# Nanobody design against an Acetobacteraceae nuclear transport factor 2 family protein

The target was a nuclear transport factor 2 family protein from Acetobacteraceae, or possibly one domain of it. Its site consisted mostly of loops, with contributions from helix and strand residues.

Target sequence: MDFAARKQLDPARRLQMLEDAEEIRWMKAYYAQVCDDKFTKDHVARPQEEIDAAVRPMVERVFAEDAVWGGSPNGEPPIQGREAIFQRLRISTWTFAMHYYVNPVIEVDGDRAHARWMLWEPCTAVDTNTAMWMSAVSEDDYIRTPAGWRLKNYVVHYKFLTPFDRPWTHR

Starting nanobody sequence: QVQLVETGGGLVQPGGSLRLSCTASGFKFSIAPMTWYRQAPGKQRELVAVIYNDGSYTNYTDSVRGRFTISRDNTKNMVYLQMNSLKPEDTAVYYCNVMNSLSWGQGTQVTVSS

Predicted complex (target, then binder):
């Protein structure tokens, strides 16, 4: 819905849409923060017990029970279900990563929402200990529940994943 | 130097079994999630299976689920792929790799023919 059309809604509906978008932004930021906090400043994964203690509450707050998490650059099949998502996210596929989800377009329609996020992610490769960087688009679907918004579908579409010293123009 | 050496391929009849092995060196294997990929002639390389660093989680592409089993031995820096109930469609060069890695070994040829 464009901004001109939004002016035609009553104030209570407009306020709800702003609060919905704010909750969705917060959920994505929370997801990113927990993922990034798996690593110390020395690019070493924290003890598994500490990772699990942070990841489990985030997965329960952010993801729907039947959520899908997908779009790995290596072709890994989408992961379905909150417990399976926890088991995937408790594992570190890098030795360092930062998730910059920026420039969201969030469209709320009643009890459903869609958001398109740009992802910029510096990361450190496990095998070579080399600097990598990635650019991607996250296409997310959300549902409203009695306990708040939940991420129902999370799919990442990669633009590139390359070494820092051989960027996307040399792949 | 990261090195990945795949072995155990060969010619087998449909319904047969093979066990692939991968020896890894040059990096800290015990913290690395590992994958098996395959590439059939004229096709893109596709993921077959993943196993996370401590072996606590595995996943498979749908076409092999229930027939293939990935495993690892962190004391030997080895990852394995047990392939049962093989079909002609499984014919490919099989590669192991660190998840999200851009480095590839030579692979091992698996041929399933009657």
């Amino acid at each position: 819905m464009d901004f001109a059309a939004r002016k035609q809604l009553d104030p209570a509906r407009r306020l709800q849409m702003l609060e919905d978008a704010e909750e969705i932004r917060w959920m994505k930021a929370y997801y990113a923060q927990v993922c990034d906090d798996k690593f110390t400043k020395d690019h070493v994964a924290r003890p598994q017990e500490e990772i699990d203690a942070a990841v489990r509450p985030m997965v329960e707050r952010v993801f729907a029970e039947d959520a899908v998490w997908g779009g790995s650059p290596n072709g890994e099949p989408p992961i379905q279900g909150r417990e399976a998502i926890f088991q995937r996210l408790r594992i570190s596929t890098w030795t360092f990563a930062m998730h910059y989800y920026v420039n969201p377009v969030i469209e709320v329609d009643g009890d459903r929402a869609h958001a398109r996020w740009m992802l910029w992610e510096p990361c450190t490769a496990v095998d070579t200990n080399t600097a990598m960087w990635m650019s991607a688009v996250s296409e997310d679907d959300y549902i409203r529940t009695p306990a708040g918004w939940r991420l129902k579908n999370y799919v990442v579409h990669y633009k590139f994943l390359t070494p820092f010293d051989r960027p996307w123009t040399h792949r | 130097q990261v090195q990945l050496v795949e072995t155990g391929g060969g010619l087998v009849q449909p319904g047969g079994s093979l066990r692939l092995s991968c020896t890894a060196s040059g990096f800290k294997f015990s913290i690395a999630p590992m994958t098996w990929y395959r590439q059939a002639p004229g096709k893109q390389r596709e993921l077959v299976a993943v196993i996370y660093n401590d072996g606590s989680y595995t996943n498979y592409t749908d076409s092999v689920r229930g027939r293939f089993t990935i495993s690892r031995d962190n004391t030997k820096n080895m990852v394995y792929l047990q392939m049962n109930s093989l079909k002609p469609e499984d014919t490919a060069v099989y590669y192991c790799n660190v998840m999200n890695s851009l480095s590839w070994g030579q692979g091992t040829q698996v041929t399933v023919s009657s």

Every binding outcome came from a predicted interface score, and the structures too were computed, not measured. Numbering ran sequentially along each chain, without an antibody scheme, and residues belonged to the binder unless marked as the target's. Each design was made from the incumbent, the best so far.

1. Tyr57→Phe, Val98→Ile and Asn100→Phe were predicted to be deleterious. Phe57 in CDR2 settled against target Ile79, Gln87, Arg88 and Ile91, and Ile98 in CDR3 stayed on target Asp127. Phe100 reached target Leu161 but gave up a hydrogen bond to target Asn74, while Ser101 lost one to target Asp127. These polar losses may have outweighed the added packing.

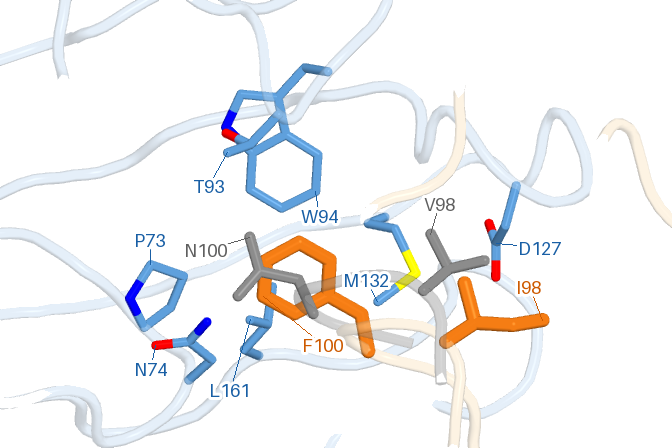
Asn100→Phe and Val98→Ile, with old side chains gray, new ones orange, and target residues including Asn74, Trp94 and Asp127 blue. Here and below, any dashes link polar atoms that lie close in one sampled model; a bond that most other predictions lack is treated as absent in the text.

2. With Ser56→Trp and Met99→Gly, predicted affinity was far lower. Ser56 in CDR2 had made no lasting contact, and Met99 in CDR3 had only grazed the target. The variant could not be placed reliably, and the old contacts did not explain why.

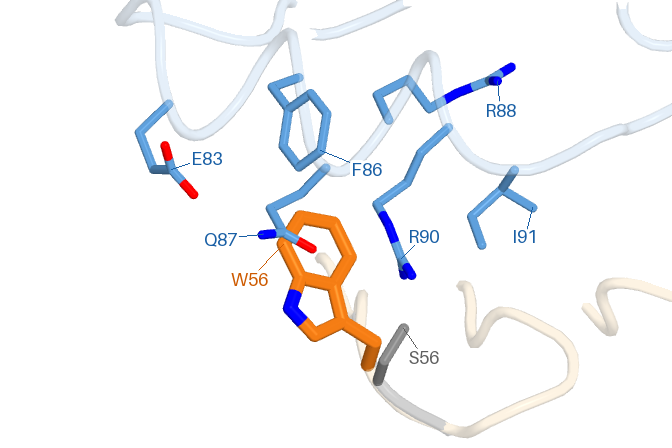
Ser56→Trp overlaid on the earlier pose, near target Gln87, Arg90 and Ile91.

3. Phe27→Glu, Tyr52→Phe and Ser56→Glu were far inferior by the score. Position 27 in CDR1 lost its packing on target Asp127, and Glu56 only brushed target Arg90. Phe52 in CDR2 still lay against target Arg88 and Ile91 but lacked the hydroxyl that had bonded to target Glu76 and Arg88, a plausible part of the cost.

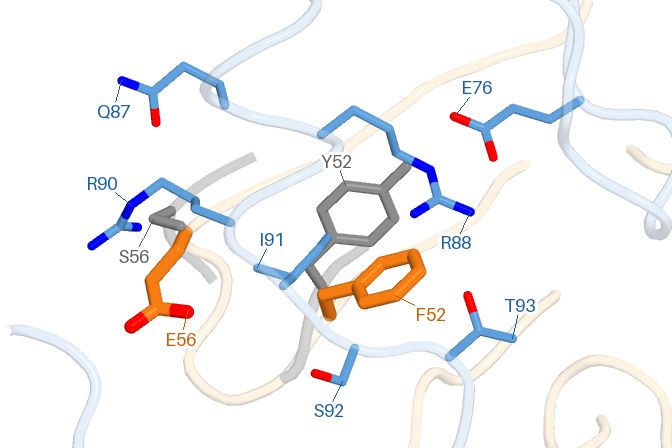
Tyr52→Phe and Ser56→Glu beside target Glu76, Arg88 and Arg90.

4. Val98→Arg and Met99→Tyr were expected to reduce affinity sharply. Val98 had rested on target Asp127, but offering that acid a positive partner yielded no dependable pose. Two larger side chains may have crowded the base of CDR3.

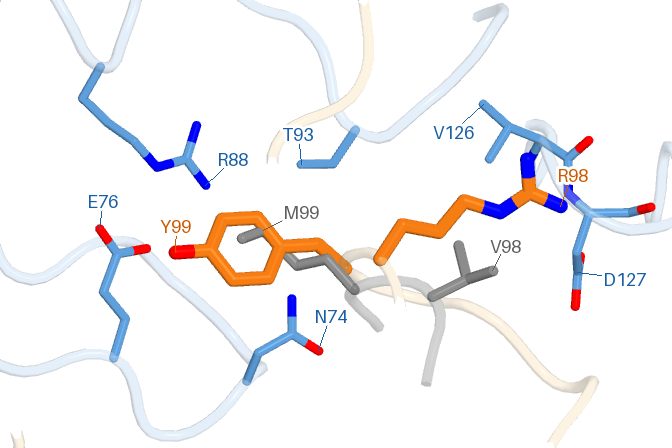
Met99→Tyr and Val98→Arg with target Asn74, Thr93 and Asp127.

5. Ile31→Leu, Pro33→Val and Leu102→Phe gave lower predicted affinity. In CDR1, Val33 gained packing on target Thr93, but Leu31 drew away from target Val126. Phe102 in CDR3 kept target Met132 and Pro163 and added Thr162, while framework Tyr37 lost packing on target Asn74. The added hydrophobic bulk apparently did not repay the losses.

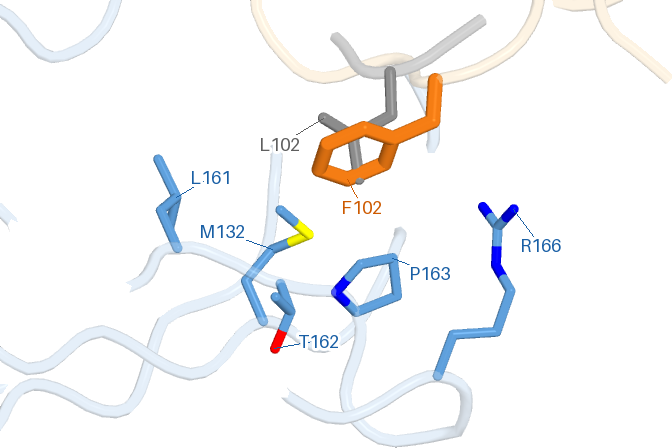
Leu102→Phe beside target Met132, Thr162 and Pro163.

6. Ala32→Leu, Asn53→Ser and Asn59→Leu were predicted to be strongly deleterious. The original CDR1 and CDR2 residues had made only glancing contacts, respectively with target Val126, Ile91 and the loop around Glu76. No trustworthy complex emerged, leaving the cause unresolved.

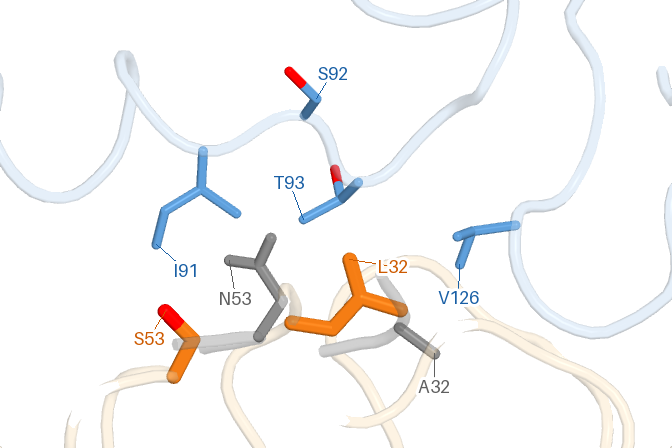
Ala32→Leu and Asn53→Ser with target Ile91, Thr93 and Val126.

7. For Ile31→Leu, Tyr57→Trp and Ser101→Tyr, predicted affinity was much lower. Ile31 had leaned on target Val126, Tyr57 had skimmed target Glu76 and Ile79, and Ser101 had hydrogen-bonded to target Asp127. The larger aromatics may have fitted poorly, but the pose was too uncertain to tell.

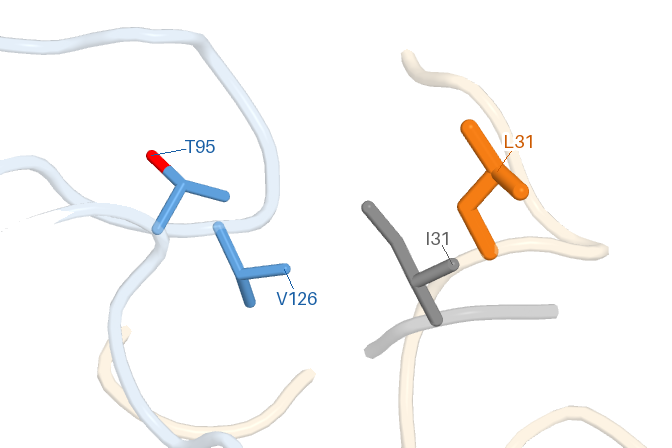
Ile31→Leu near target Thr95 and Val126.

8. The pair Ile31→Leu and Asn53→Asp was markedly inferior by the score. The old residues had faced target Val126 and Ile91, and the variant had no reliable placement. Leucine's different branching may have suited this spot poorly, although it was never tested alone.

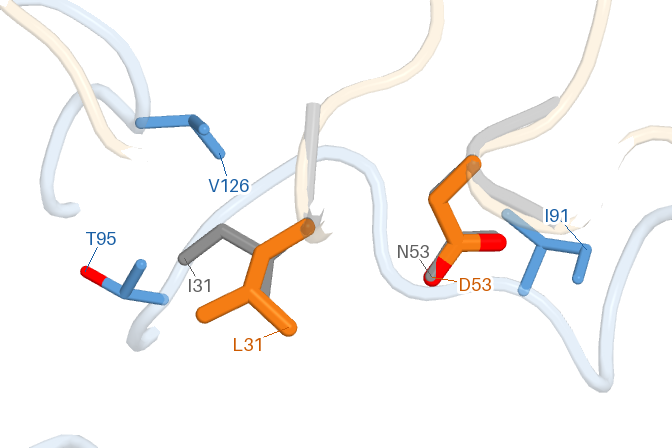
Ile31→Leu and Asn53→Asp overlaid on the earlier pose, near target Ile91 and Val126.

9. Phe27→Ile, Tyr57→Phe and Leu102→Glu were predicted to be beneficial, and this design became the incumbent. Ile27 loosened from target Asp127, while Phe57 packed against target Ile79, Gln87, Arg88 and Ile91, whose aliphatic portions could suit a nonpolar ring. Glu102 traded hydrophobic contacts for a salt bridge to target Arg166. The pose also shifted, bringing Ala32 onto target Asp127 and taking Tyr37 off target Asn74, so no single replacement could be credited.

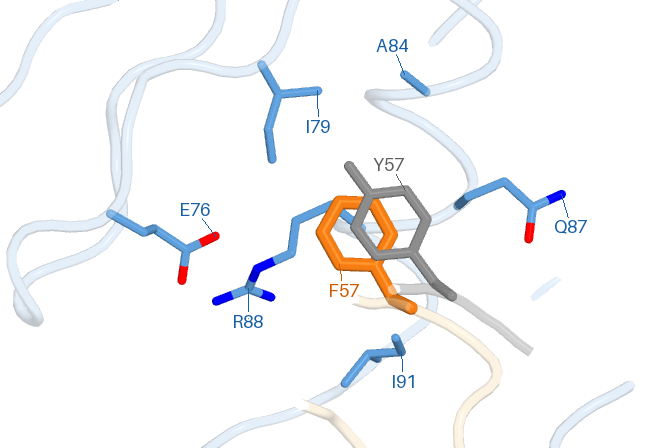
Tyr57→Phe among target Ile79, Gln87, Arg88 and Ile91.

10. Ile27→Phe, Lys28→Thr and Glu102→Leu were expected to reduce affinity. Phe27 returned to target Asp127, position 28 remained unengaged, and Leu102 exchanged the salt bridge for packing on target Pro163. Since Phe57 was retained, the result suggested that its companion replacements had mattered too, though Thr28 clouded the comparison.

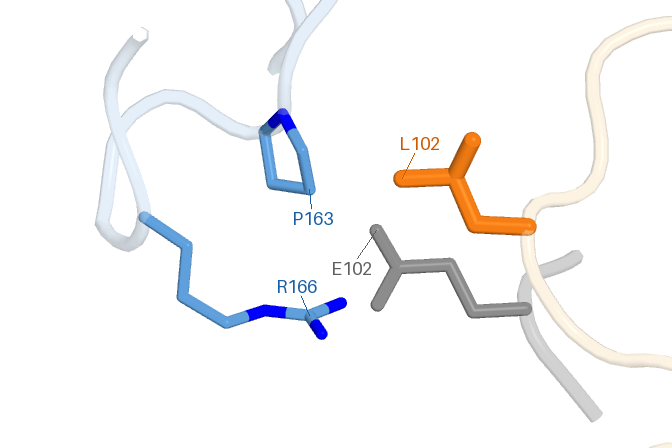
Glu102→Leu beside target Pro163 and Arg166.

11. Ser101→Ala and Glu102→Arg were predicted to be about neutral, and the incumbent stayed. Ala101 lost a faint contact with target Thr128, and Arg102 put a like charge near target Arg166. The contacts did not explain this tolerance, which argued against an essential salt bridge.

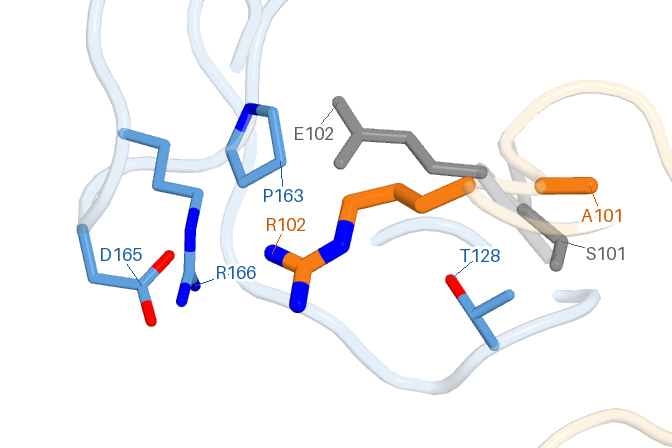
Glu102→Arg and Ser101→Ala with target Thr128, Asp165 and Arg166.

12. After Phe57→Tyr, Asn59→Tyr and Asn100→Pro, predicted affinity was far lower, and no credible pose was found. In the incumbent, Asn59 had hydrogen-bonded to target Glu76 and the Pro77 backbone, near the patch under Phe57. Asn100 had bonded to target Asp127 through both side chain and backbone. Proline, which lacks a backbone NH, may have disrupted that arrangement.

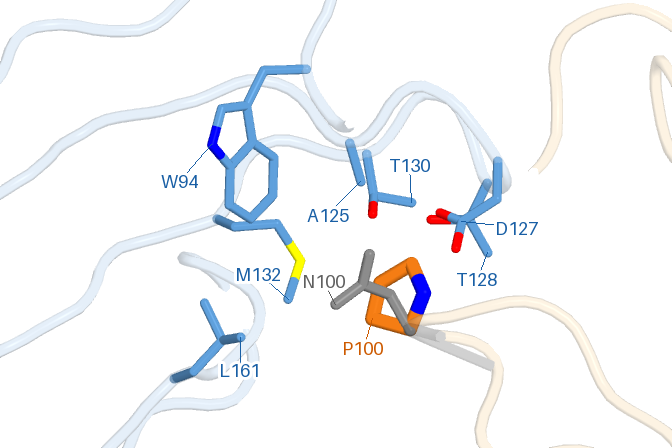
Asn100→Pro overlaid on the earlier pose, near target Ala125, Asp127 and Met132.

13. Asn100→Phe and Ser101→Asn were superior by the score, and both were carried forward. Phe100 kept the backbone bond to target Asp127 and extended its packing to target Pro73, Trp94 and Leu161, hydrophobic neighbours suited to an aromatic ring. Asn101, like serine, merely grazed target Thr128. The contrast with design 1 suggested that the value of Phe100 depended on the pose or accompanying replacements.

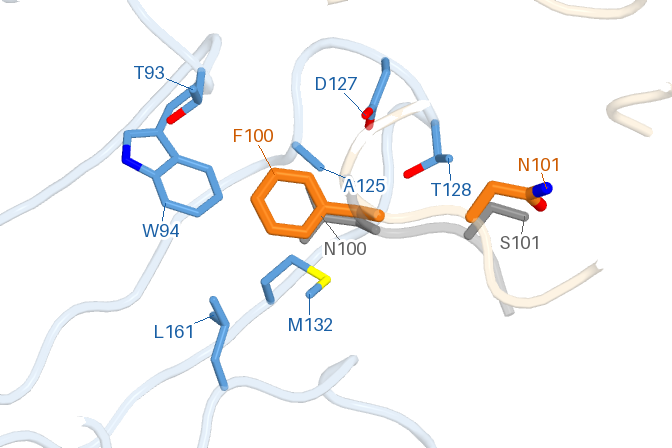
Asn100→Phe and Ser101→Asn with target Trp94, Asp127, Thr128 and Leu161.

14. Phe57→Arg and Glu102→Gln were predicted to be severely deleterious. The replacements put a charge where a ring had covered target Ile79 and Ile91, and removed the acid that had paired with target Arg166 and Arg171. The new pose was unreliable, but the tolerance seen in design 11 made position 57 the likelier cause.

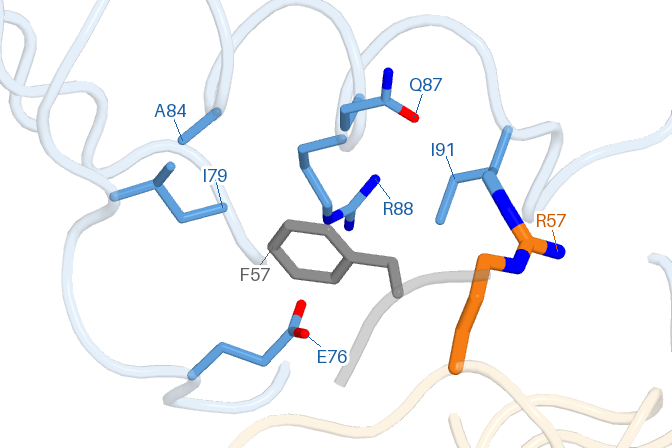
Phe57→Arg among target Ile79, Arg88 and Ile91.

15. Val50→Ile, Val98→Asp and Phe100→Tyr were expected to reduce affinity greatly. Val50 in CDR2 had touched target Glu76, and Val98 target Asp127. Repulsion between the aspartates, or a hydroxyl in the hydrophobic surroundings of position 100, may have contributed, but no firm pose was available to check.

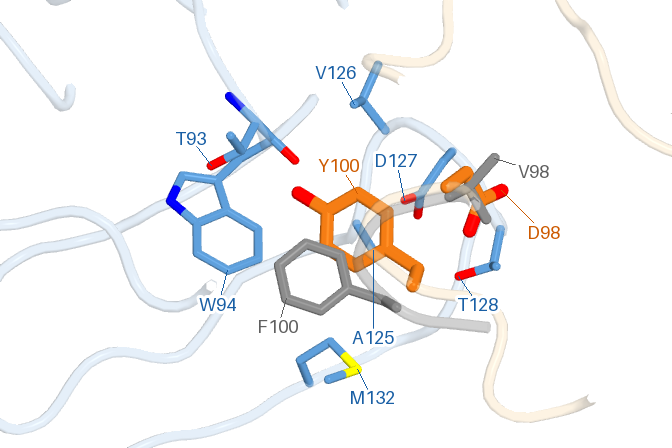
Phe100→Tyr and Val98→Asp overlaid on the earlier pose, near target Trp94 and Asp127.

16. With Lys28→Arg, Ile31→Val and Val98→Gly, predicted affinity was higher, and all three entered the incumbent. Where lysine had made no lasting contact, Arg28 hydrogen-bonded to the backbone of target Val126 and lay against target Asp127, forming a backbone-to-backbone bond there. Val31 kept its contact with target Val126, while Gly98 nearly left target Asp127 and Phe100 lost target Met132. The new CDR1 bonds plausibly outweighed those losses.

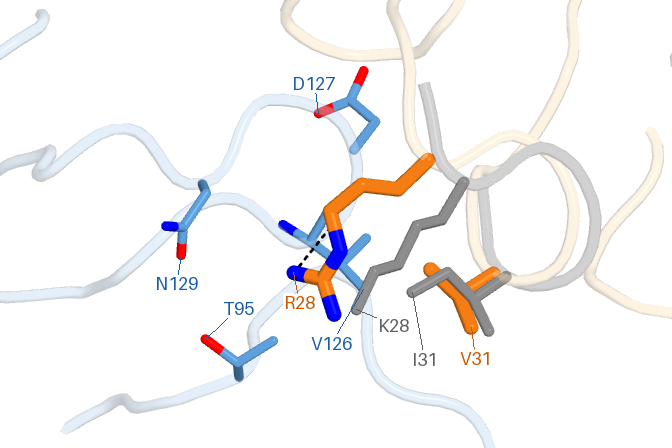
Lys28→Arg and Ile31→Val beside target Val126 and Asp127.

17. Arg28→Lys, Tyr52→Phe and Phe100→Asn were far inferior by the score. Together they removed the arginine at target Val126, the hydroxyl bonded to target Glu76 and Arg88, and the ring against target Trp94. The complex could not be modelled with confidence, and the effects could not be separated.

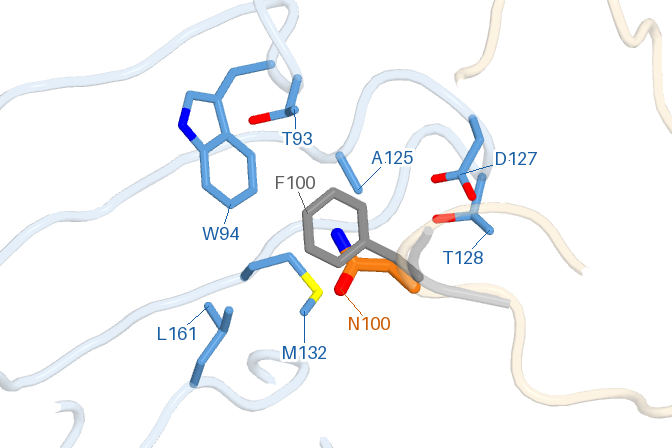
Phe100→Asn overlaid on the earlier pose, near target Trp94, Ala125 and Asp127.

Design 16 was the best overall, with a confidently modelled interface and far higher predicted affinity than the start. It carried Phe27→Ile, Lys28→Arg, Ile31→Val, Tyr57→Phe, Val98→Gly, Asn100→Phe, Ser101→Asn and Leu102→Glu.

Final sequence: QVQLVETGGGLVQPGGSLRLSCTASGIRFSVAPMTWYRQAPGKQRELVAVIYNDGSFTNYTDSVRGRFTISRDNTKNMVYLQMNSLKPEDTAVYYCNGMFNESWGQGTQVTVSS

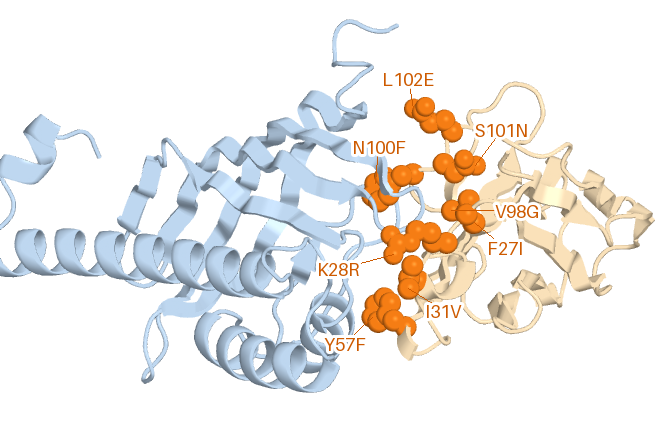
The final complex, with the target pale blue, the binder pale orange and side chains differing from the start as orange spheres.

The predictions favored a binder that held the target's Val126–Asp127 loop with both CDR1 and CDR3, using arginine at 28, a beta-branched residue at 31, alanine at 32 and backbone bonds from 99 and 100. They preferred phenylalanine at 57, against target Ile79 and the adjacent helix, and, in the shifted pose, at 100, against target Pro73 and Trp94. Around target Glu76 they favored the hydrogen-bonding side chains of Tyr52 and Asn59. Glu102 paired with target Arg166, although arginine was tolerated in its place.

The predictions disfavored designs with leucine at 31, no hydroxyl at 52, a charge at 57 or 98, or proline or tyrosine at 100. Because replacements always came in groups, each of these preferences remained an inference.